# Substitutions in a nanobody against a Nocardiopsis UspA family protein

The target is a nucleotide-binding universal stress protein of the UspA family from Nocardiopsis, possibly just one domain of it. The site is a mostly helical surface that mixes hydrophobic side chains with charged ones.

Target sequence: MSGPRPDPDRGGPVPVPRPPDAPLTPRAAKVLHEAARLAGLHGIPERDGRPVVGVEHLFLAILAEEDGVPVQVLRDEIDLHRAIDLVLQAMTSEQYLRAPRSQPGADRPAPGS

Starting nanobody (VHH): QVKLEESGGGSVQAGGSLRLSCAASGHKRGALAWGWFRQVPGKEREGVARIQIVGFRTWYADSVRDRFTISQDNAKNTVYLQMNSLKLEDTAIYYCTLSKTSKTFDEEDVEVWGQGTQVTVSS

Structure prediction before any mutation:
């Protein structure tokens, strides 16, 4: 079976694009660092034991940065806690926890209804 | 609007343990942290522990560090305070809080206070 990864729903590994050649603010760098920490708390380790950072961890890390523009603008404008709770709930679901993690392009499933 | 309901207080001998719980009912609005404060009668209220709701980072007063552990269960909308190795000076009324920031123990940042639960440590 010489094409197991691409056949079902995924291609082979894809190189991660480099970030643009632009400096990060200290706050943006802190957010990236926090996303890795949150992945360790809420993610499934890869085979070598390292957590994989997904968009969900970036989202939570942005919201954990209390002085960042997103939190400052949104905290009183939307139901921020419902958004956080929905993402956290999805990250603890069996569908999410059983999803393949080691293949490029393998996104964790969105919250099941 | 939001109400905080505390439980788990009581009496215990020094060296013992207690676990406080606090459940929120209603909308937490823009709150970013859970907290626990305590007050010995006749003294100023002091911050004990706080946890950032989104990031899960925790902070503790020096007097309780390594003895108390704050945690949260987002699905139950509940915060906990595990209190181990209790001392006589831990006797106080303990208050659950929701605050607009996780960065300080300033009471001015507290949006919601619980009713308080008594913890009594005896020798």
């Amino acid at each position: 079976m010489s094409g197991p990864r691409p056949d079902p729903d995924r291609g082979g590994p894809v190189p991660v694009p480099r970030p643009p050649d632009a400096p990060l603010t200290p706050r943006a760098a802190k957010v990236l660092h926090e996303a890795a920490r949150l992945a360790g708390l809420h993610g499934i380790p890869e085979r070598d034991g390292r957590p994989v950072v997904g968009v969900e961890h970036l989202f939570l890390a942005i919201l954990a940065e209390e002085d960042g523009v997103p939190v400052q603008v949104l905290r009183d404008e939307i139901d921020l806690h419902r958004a956080i709770d929905l993402v956290l709930q999805a990250m603890t679901s069996e569908q999410y926890l059983r999803a393949p993690r080691s293949q490029p392009g393998a996104d964790r499933p969105a919250p099941g209804s | 609007q939001v109400k905080l309901e505390e439980s788990g207080g009581g009496s215990v001998q020094a060296g013992g343990s207690l676990r406080l719980s606090c459940a929120a009912s209603g909308h937490k609005r823009g709150a970013l942290a859970w907290g626990w404060f305590r007050q010995v009668p006749g003294k100023e209220r002091e911050g004990v522990a706080r946890i950032q709701i989104v990031g899960f980072r925790t902070w503790y007063a020096d007097s309780v560090r390594d003895r108390f552990t704050i945690s949260q269960d987002n699905a139950k909308n509940t915060v906990y305070l595990q209190m181990n190795s209790l001392k006589l000076e831990d006797t106080a009324i303990y208050y659950c809080t929701l605050s607009k920031t996780s960065k300080t123990f300033d009471e001015e940042d507290v949006e919601v206070w619980g009713q308080g639960t008594q913890v009594t440590v005896s020798s």

Numbering runs sequentially along each chain, without an antibody scheme. All structures and outcomes here were computed, and none was measured. Each candidate was built on and compared with the best design so far, called the template. Substitutions are always in the binder.

## Thr101 to Arg

Thr101, in CDR3, hydrogen-bonded to target Glu66. Arginine here likely disfavored complex formation. It formed a salt bridge with target Asp67 but gave up the Glu66 bond, and binder Lys103 ended up near the like charge of target Lys30. The new ion pair apparently did not cover those costs.

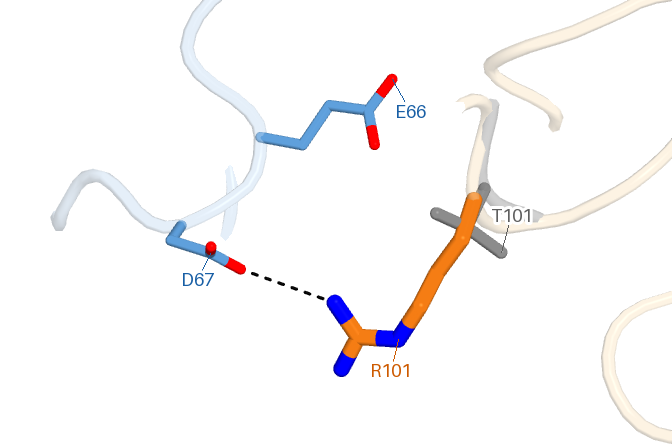
Thr101 to Arg near Glu66 and Asp67, with the old side chain gray, the new one orange and target residues blue. In every panel, a dashed line is a polar contact in that particular model; a bond that most other predictions lack is treated as absent in the text.

## Lys28 to Leu, Leu32 to Pro, Phe56 to Ser

In CDR1, Lys28 lay against target His81, and Leu32 against target Glu66 and Arg75. Phe56, in CDR2, covered target Leu41, His42 and Leu88. With these substitutions, the binder was predicted to fall far short of the template. No reliable pose emerged. Proline may have distorted CDR1, and serine offers little to a hydrophobic patch, but the effects could not be separated.

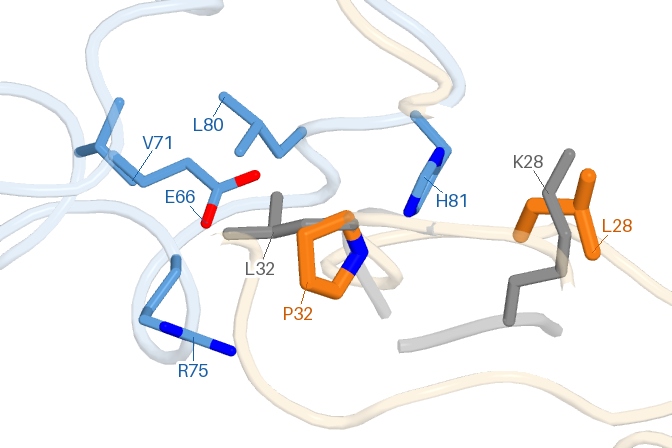
Leu32 to Pro and Lys28 to Leu, laid onto the earlier pose near target Glu66, Arg75 and His81.

## Val54 to Ala

Val54, in CDR2, sat among target Leu60, Leu63, Ala64 and Ile84. Predicted binding was enhanced by alanine, and this candidate became the template. Ala54 kept all those contacts except Leu60. The spot may have been slightly cramped for a branched side chain, so that a methyl group let the loop settle more comfortably.

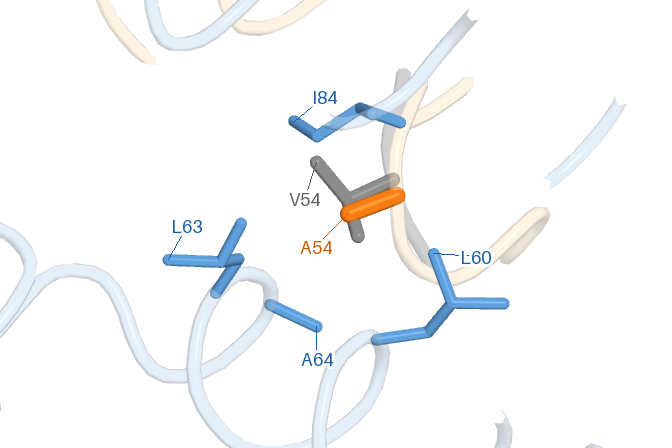
Val54 to Ala among target Leu60, Leu63, Ala64 and Ile84.

## Arg29 to Phe, Gln52 to Arg, Ala54 to Val

Arg29, in CDR1, only grazed target Arg75, Ile78, Asp79 and His81. Gln52, in CDR2, rested on target Ala64 and hydrogen-bonded to its backbone, while Ala54 touched target Leu63, Ala64 and Ile84. This variant's engagement with the target likely faded sharply, and it could not be placed with confidence. The starting design had docked with Val54, so that reversion alone seems an insufficient explanation.

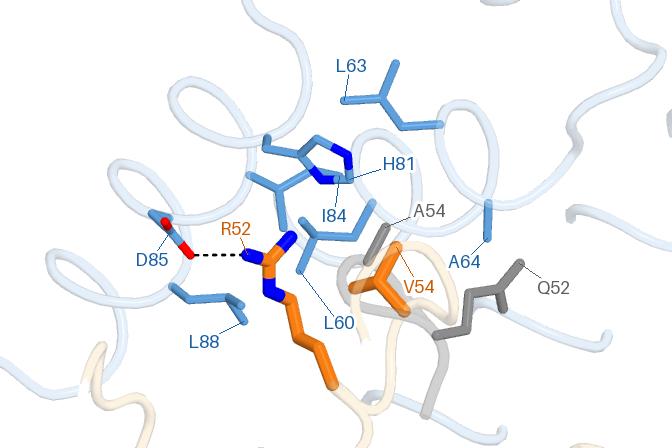
Ala54 to Val and Gln52 to Arg near target Leu63, Ala64 and Ile84.

## Gly30 to Gln, Ala54 to Val, Phe56 to Pro

Gly30, in CDR1, brushed target Arg75. Ala54 occupied its hydrophobic spot by target Ile84, and Phe56 covered target Leu41, His42 and Leu88. Together, the substitutions were predicted to disfavor complex formation strongly. The pose was uncertain. Losing a flexible glycine and trading an aromatic ring for proline could each have disturbed a contact loop.

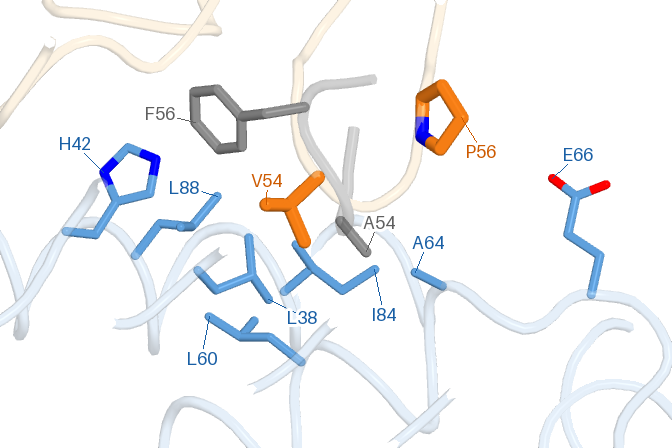
Ala54 to Val and Phe56 to Pro near target His42, Ala64, Ile84 and Leu88.

## Gly55 to His

The backbone of Gly55, in CDR2, hydrogen-bonded to target Arg37. With histidine in place, the binder appeared in the model to underperform the template. His55 kept that bond and added packing against target Leu38 and Ala64. However, binder Gln52 lost its bond to target Ala64, and binder Ala54 lost touch with target Leu63. The ring probably pushed its neighbors out of position.

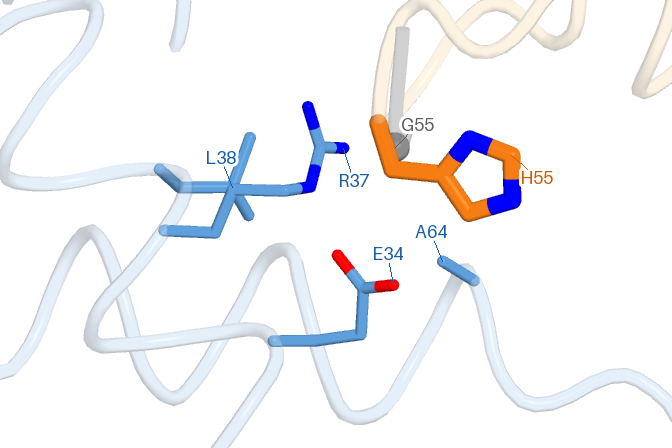
Gly55 to His near target Arg37, Leu38 and Ala64.

## Ala31 to Ser, Ile53 to Asp, Phe56 to Leu

Ala31, in CDR1, skimmed target His81, while Ile53, in CDR2, packed against it. Phe56 lay on target Leu41, His42 and Leu88. Predicted binding was greatly diminished by this set, and no dependable pose was found. Putting aspartate's charge at a packing position was a plausible cause, though it was never tested alone.

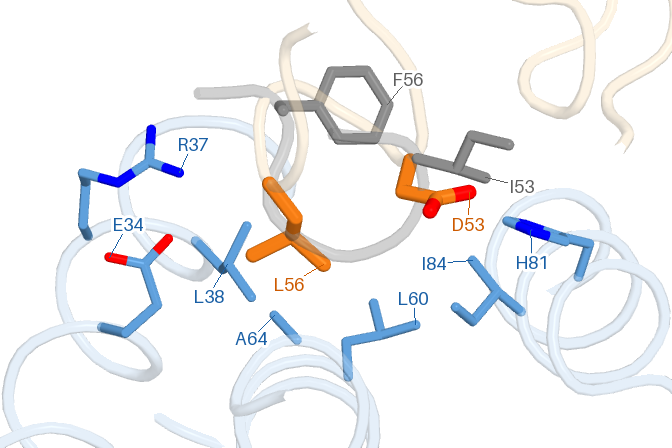
Phe56 to Leu and Ile53 to Asp near target Leu38, His81 and Ile84.

## Arg29 to Tyr, Leu32 to Asn, Arg57 to Gln

Arg29 made only glancing contacts, and Leu32 packed against target Glu66, Val71 and Arg75. Arg57, in CDR2, formed a salt bridge with target Glu34 while lying against the like-charged target Arg37. The variant's engagement likely weakened. Tyr29 remained peripheral, Asn32 kept only Glu66, and Gln57 lost the salt bridge. Those losses presumably outweighed both the relief of repulsion and a new bond from the backbone of binder Ala75 to target Asp85.

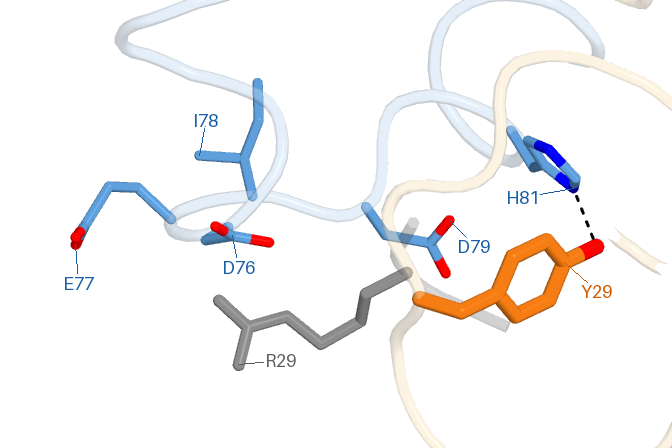
Arg29 to Tyr beside target Asp76 through Asp79 and His81.

## Gln52 to Asn, Gly55 to Ser, Phe56 to Tyr

Gln52 bonded to the backbone of target Ala64, Gly55 bonded through its own backbone to target Arg37, and Phe56 covered target Leu41, His42 and Leu88. These substitutions likely favored complex formation, and all three were carried forward in the new template.

Asn52 hydrogen-bonded to target Glu66, while Ser55 and Tyr56 preserved their predecessors' contacts. Elsewhere, binder Arg29 gained a bond to the backbone of target Asp76 and packing on target Glu77, and binder Lys103 settled against target Glu66. Modest changes in CDR2 may have seated all three loops better, but no single one could be credited.

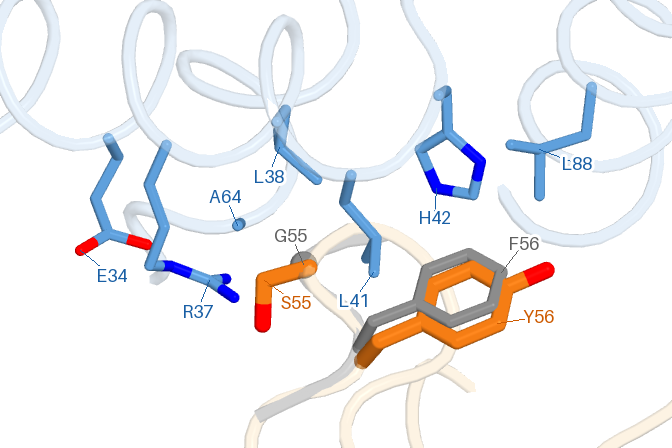
Phe56 to Tyr and Gly55 to Ser near target Arg37, Leu41, His42 and Leu88.

## Leu32 to Met

Leu32 now packed against target Glu66 and Leu80. With methionine there, the binder was predicted to trail the template. Met32 kept Leu80 and reached target Ile84 but left Glu66, and binder Arg29 lost its bonds to the backbone of target Asp76 and Glu77. Leucine's shape may have mattered for positioning CDR1, beyond simply being hydrophobic.

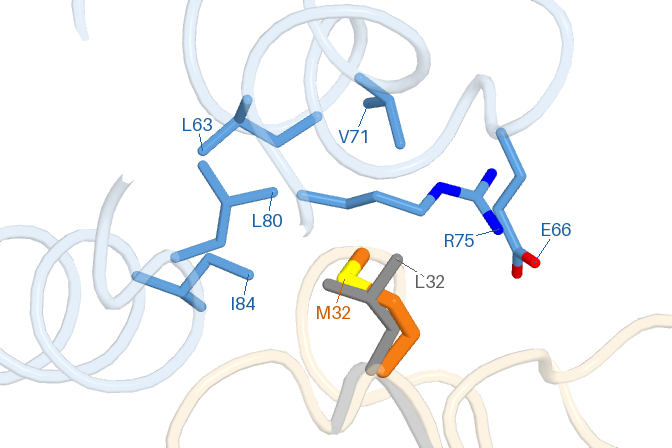
Leu32 to Met near target Glu66, Leu80 and Ile84.

## Ala31 to Phe

Ala31 had only slight contact with target His81. Phenylalanine diminished predicted binding. The ring found no more contact than alanine had, although binder Lys100 gained a salt bridge with target Asp76. These contacts did not explain the decline.

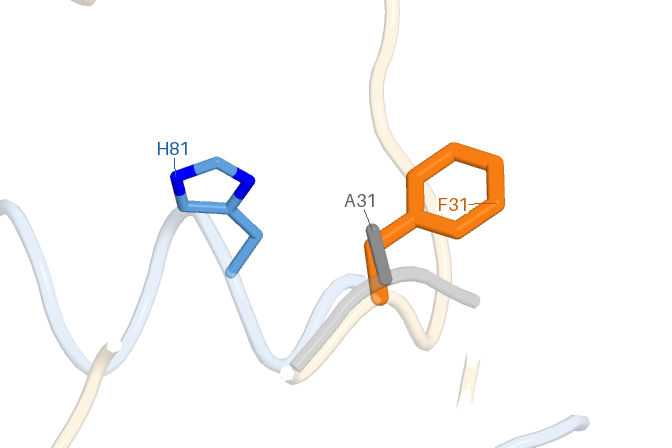
Ala31 to Phe beside target His81.

## Arg29 to Lys

Arg29 hydrogen-bonded to the backbone of target Asp76 and Glu77 and lay against Glu77 and Asp79. The lysine variant's engagement likely remained about steady, and the template kept arginine. Lys29 retained the Asp76 bond and packed along target Asp76 through Asp79. Either long, positive side chain seemed to suit this acidic stretch.

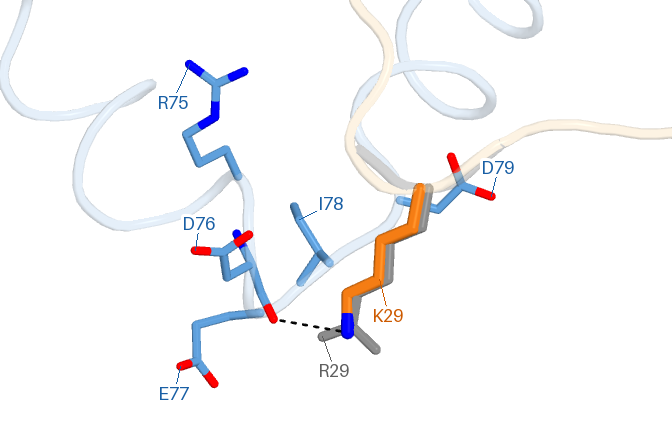
Arg29 to Lys along target Arg75 through Asp79.

## Asn52 to Gly, Ile53 to Val, Tyr56 to Trp

Asn52 bonded to target Glu66, Ile53 packed on target His81 and Ile84, and Tyr56 covered target Leu41, His42 and Leu88. This combination likely disfavored complex formation. Gly52 made no lasting contact, Val53 lost Ile84, and binder Arg29 let go of target Glu77. Trp56 kept tyrosine's partners, so the two smaller side chains were the more obvious suspects.

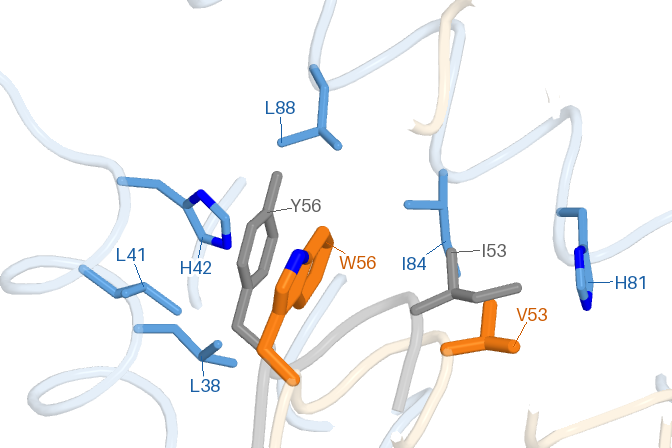
Tyr56 to Trp and Ile53 to Val near target Leu41, His42, His81 and Leu88.

## Asn52 to Thr

Here the substitution involved only Asn52, the hydrogen-bond partner of target Glu66. With threonine, the binder was predicted to underperform the template by a wide margin. Thr52 had no stable contact, binder Ala54 lost target Leu63, and binder Tyr56 lost target Leu41. The shorter, branched side chain probably could not reach Glu66 and may have unsettled the rest of CDR2.

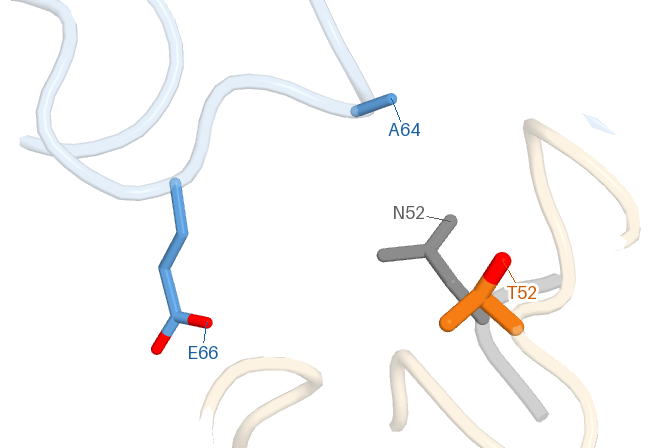
Asn52 to Thr near target Ala64 and Glu66.

## Lys100 to Tyr

Lys100, in CDR3, hydrogen-bonded through its backbone to target Arg75. Predicted binding was greatly diminished by tyrosine. Tyr100 hardly reached Arg75, binder Asn52 lost its bond to target Glu66, and binder Arg29 lost target Glu77. Although the original bond used the backbone, the side chain apparently influenced how the loops sat.

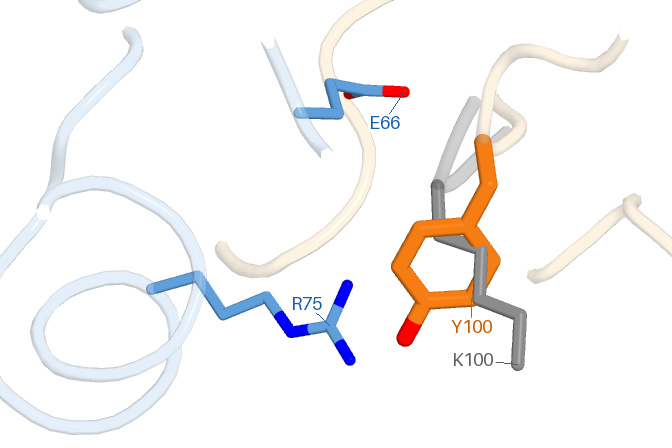
Lys100 to Tyr near target Glu66 and Arg75, with the old binder laid onto the new pose.

## Leu32 to Phe, Tyr56 to His, Leu98 to Ile

Leu32 touched target Glu66 and Leu80, Tyr56 covered target Leu41, His42 and Leu88, and Leu98, in CDR3, rested on target His81. This variant's engagement likely fell steeply, with no trustworthy pose. Three packing residues had changed shape at once, so the cause remained open.

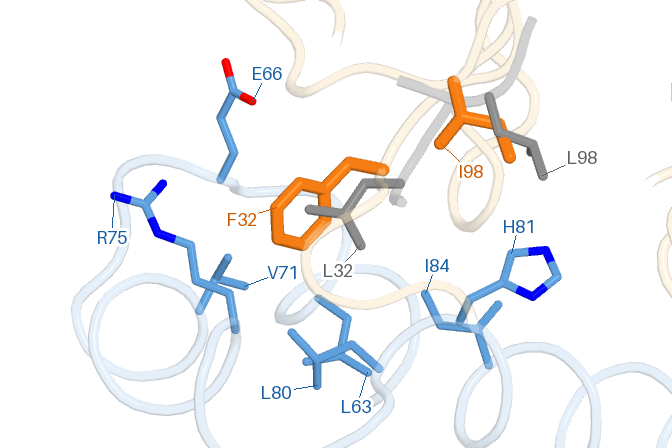
Leu32 to Phe and Leu98 to Ile near target Glu66, Leu80 and His81.

## Lys28 to Leu

Lys28 hydrogen-bonded through its backbone to target His81. Leucine was predicted to disfavor complex formation strongly. The binder shifted on the target, leaving Leu28 faintly touching target Leu41 and His42, and binder Arg29 lost its bond to target Asp76 and its packing on Glu77. Lysine's charge may have helped orient CDR1 near the acidic stretch, though the contacts did not establish that.

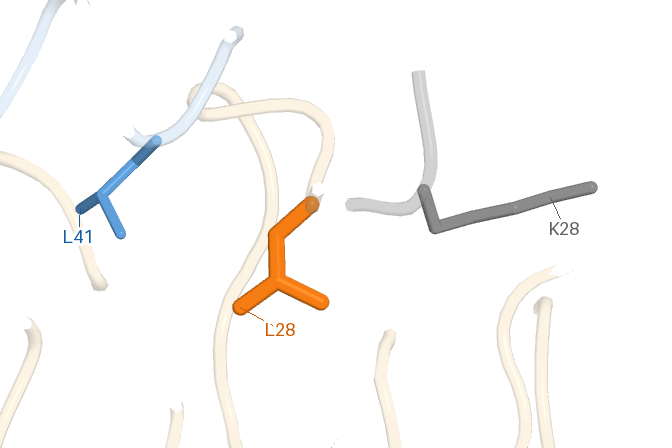
Lys28 to Leu near target Leu41, with the old binder laid onto the new pose.

## Asn52 to Arg, Ile53 to Val, Tyr56 to Val

Asn52 bonded to target Glu66, Ile53 touched target His81 and Ile84, and Tyr56 covered target Leu41, His42 and Leu88. With these replaced, the binder appeared to lag the template in predicted binding. Val53 kept both partners, but neither Arg52 nor Val56 held a consistent contact. Binder Arg29 traded target Glu77 for bonds to Asp79 and Leu80, which apparently did not offset the losses in CDR2.

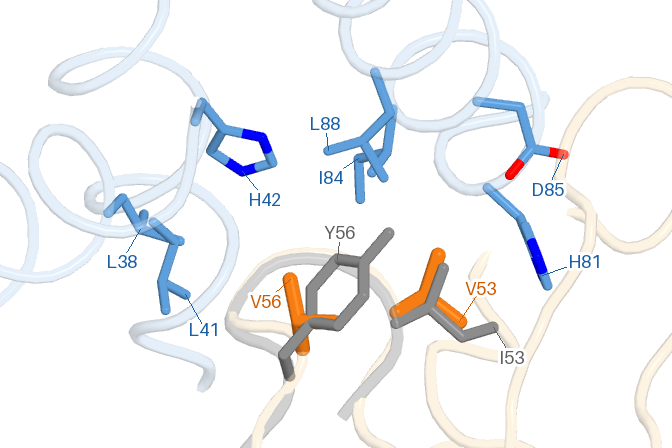
Ile53 to Val and Tyr56 to Val near target Leu41, His42, Ile84 and Leu88.

## Lys28 to Phe, Arg29 to Ser, Ala31 to Leu

Lys28 made its backbone bond to target His81, Arg29 held the backbone of target Asp76 and Glu77, and Ala31 grazed target His81. Predicted binding was much diminished by these substitutions. Phe28 packed on His81 without the bond, Ser29 bonded to the backbone of target Ile78 instead, and Leu31 added little. Binder Leu32 also lost target Glu66. Removing two positive charges beside an acidic surface may have contributed.

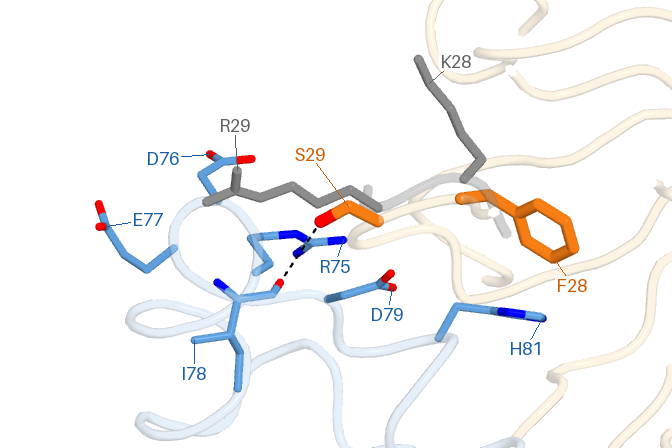
Arg29 to Ser and Lys28 to Phe near target Asp76, Glu77, Ile78 and His81.

## The best design and what the target favored

The best design carried Gln52 to Asn, Val54 to Ala, Gly55 to Ser and Phe56 to Tyr, all in CDR2. It was predicted to bind better than the starting nanobody, with a confidently modelled interface.

Final sequence: QVKLEESGGGSVQAGGSLRLSCAASGHKRGALAWGWFRQVPGKEREGVARINIASYRTWYADSVRDRFTISQDNAKNTVYLQMNSLKLEDTAIYYCTLSKTSKTFDEEDVEVWGQGTQVTVSS

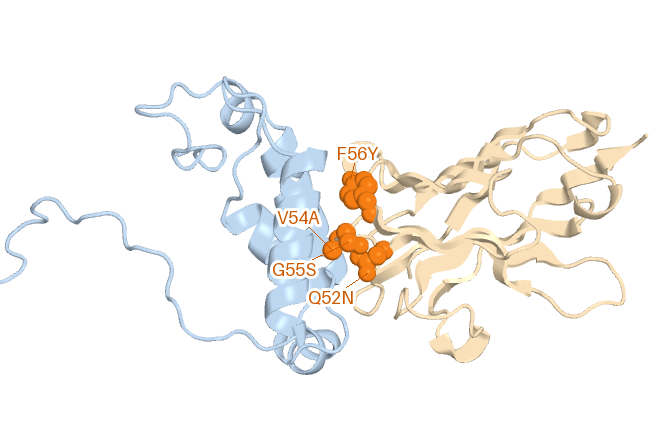
The final complex, with the target pale blue, the binder pale orange and side chains that differ from the start as orange spheres.

In CDR2, the predictions favored a close fit over added bulk. Binder position 54 did best with alanine against target Leu60, Leu63, Ala64 and Ile84, next to hydrophobic Ile53 on target His81 and Ile84. Position 55 suited a small residue whose backbone could bond to target Arg37. Position 56 appeared to want an aromatic ring such as tyrosine or phenylalanine over target Leu41, His42 and Leu88, although it was never changed alone.

Target Glu66 was the polar hub, hydrogen-bonded by binder Asn52, Thr101 and Ser102 and flanked by binder Leu32. Salt bridges joined binder Arg57 to target Glu34 and binder Lys103 to target Asp67. The predictions also favored keeping binder Lys28 and Lys100, whose backbones bonded to target His81 and Arg75 respectively, and arginine or lysine at position 29 along the acidic stretch.

They argued against bulky rings at binder positions 31 and 55, leucine at 28, tyrosine at 100, and substitutions at 32, 52 or 101 that gave up target Glu66. A new contact was generally a poor trade when it displaced those already holding the loops in place.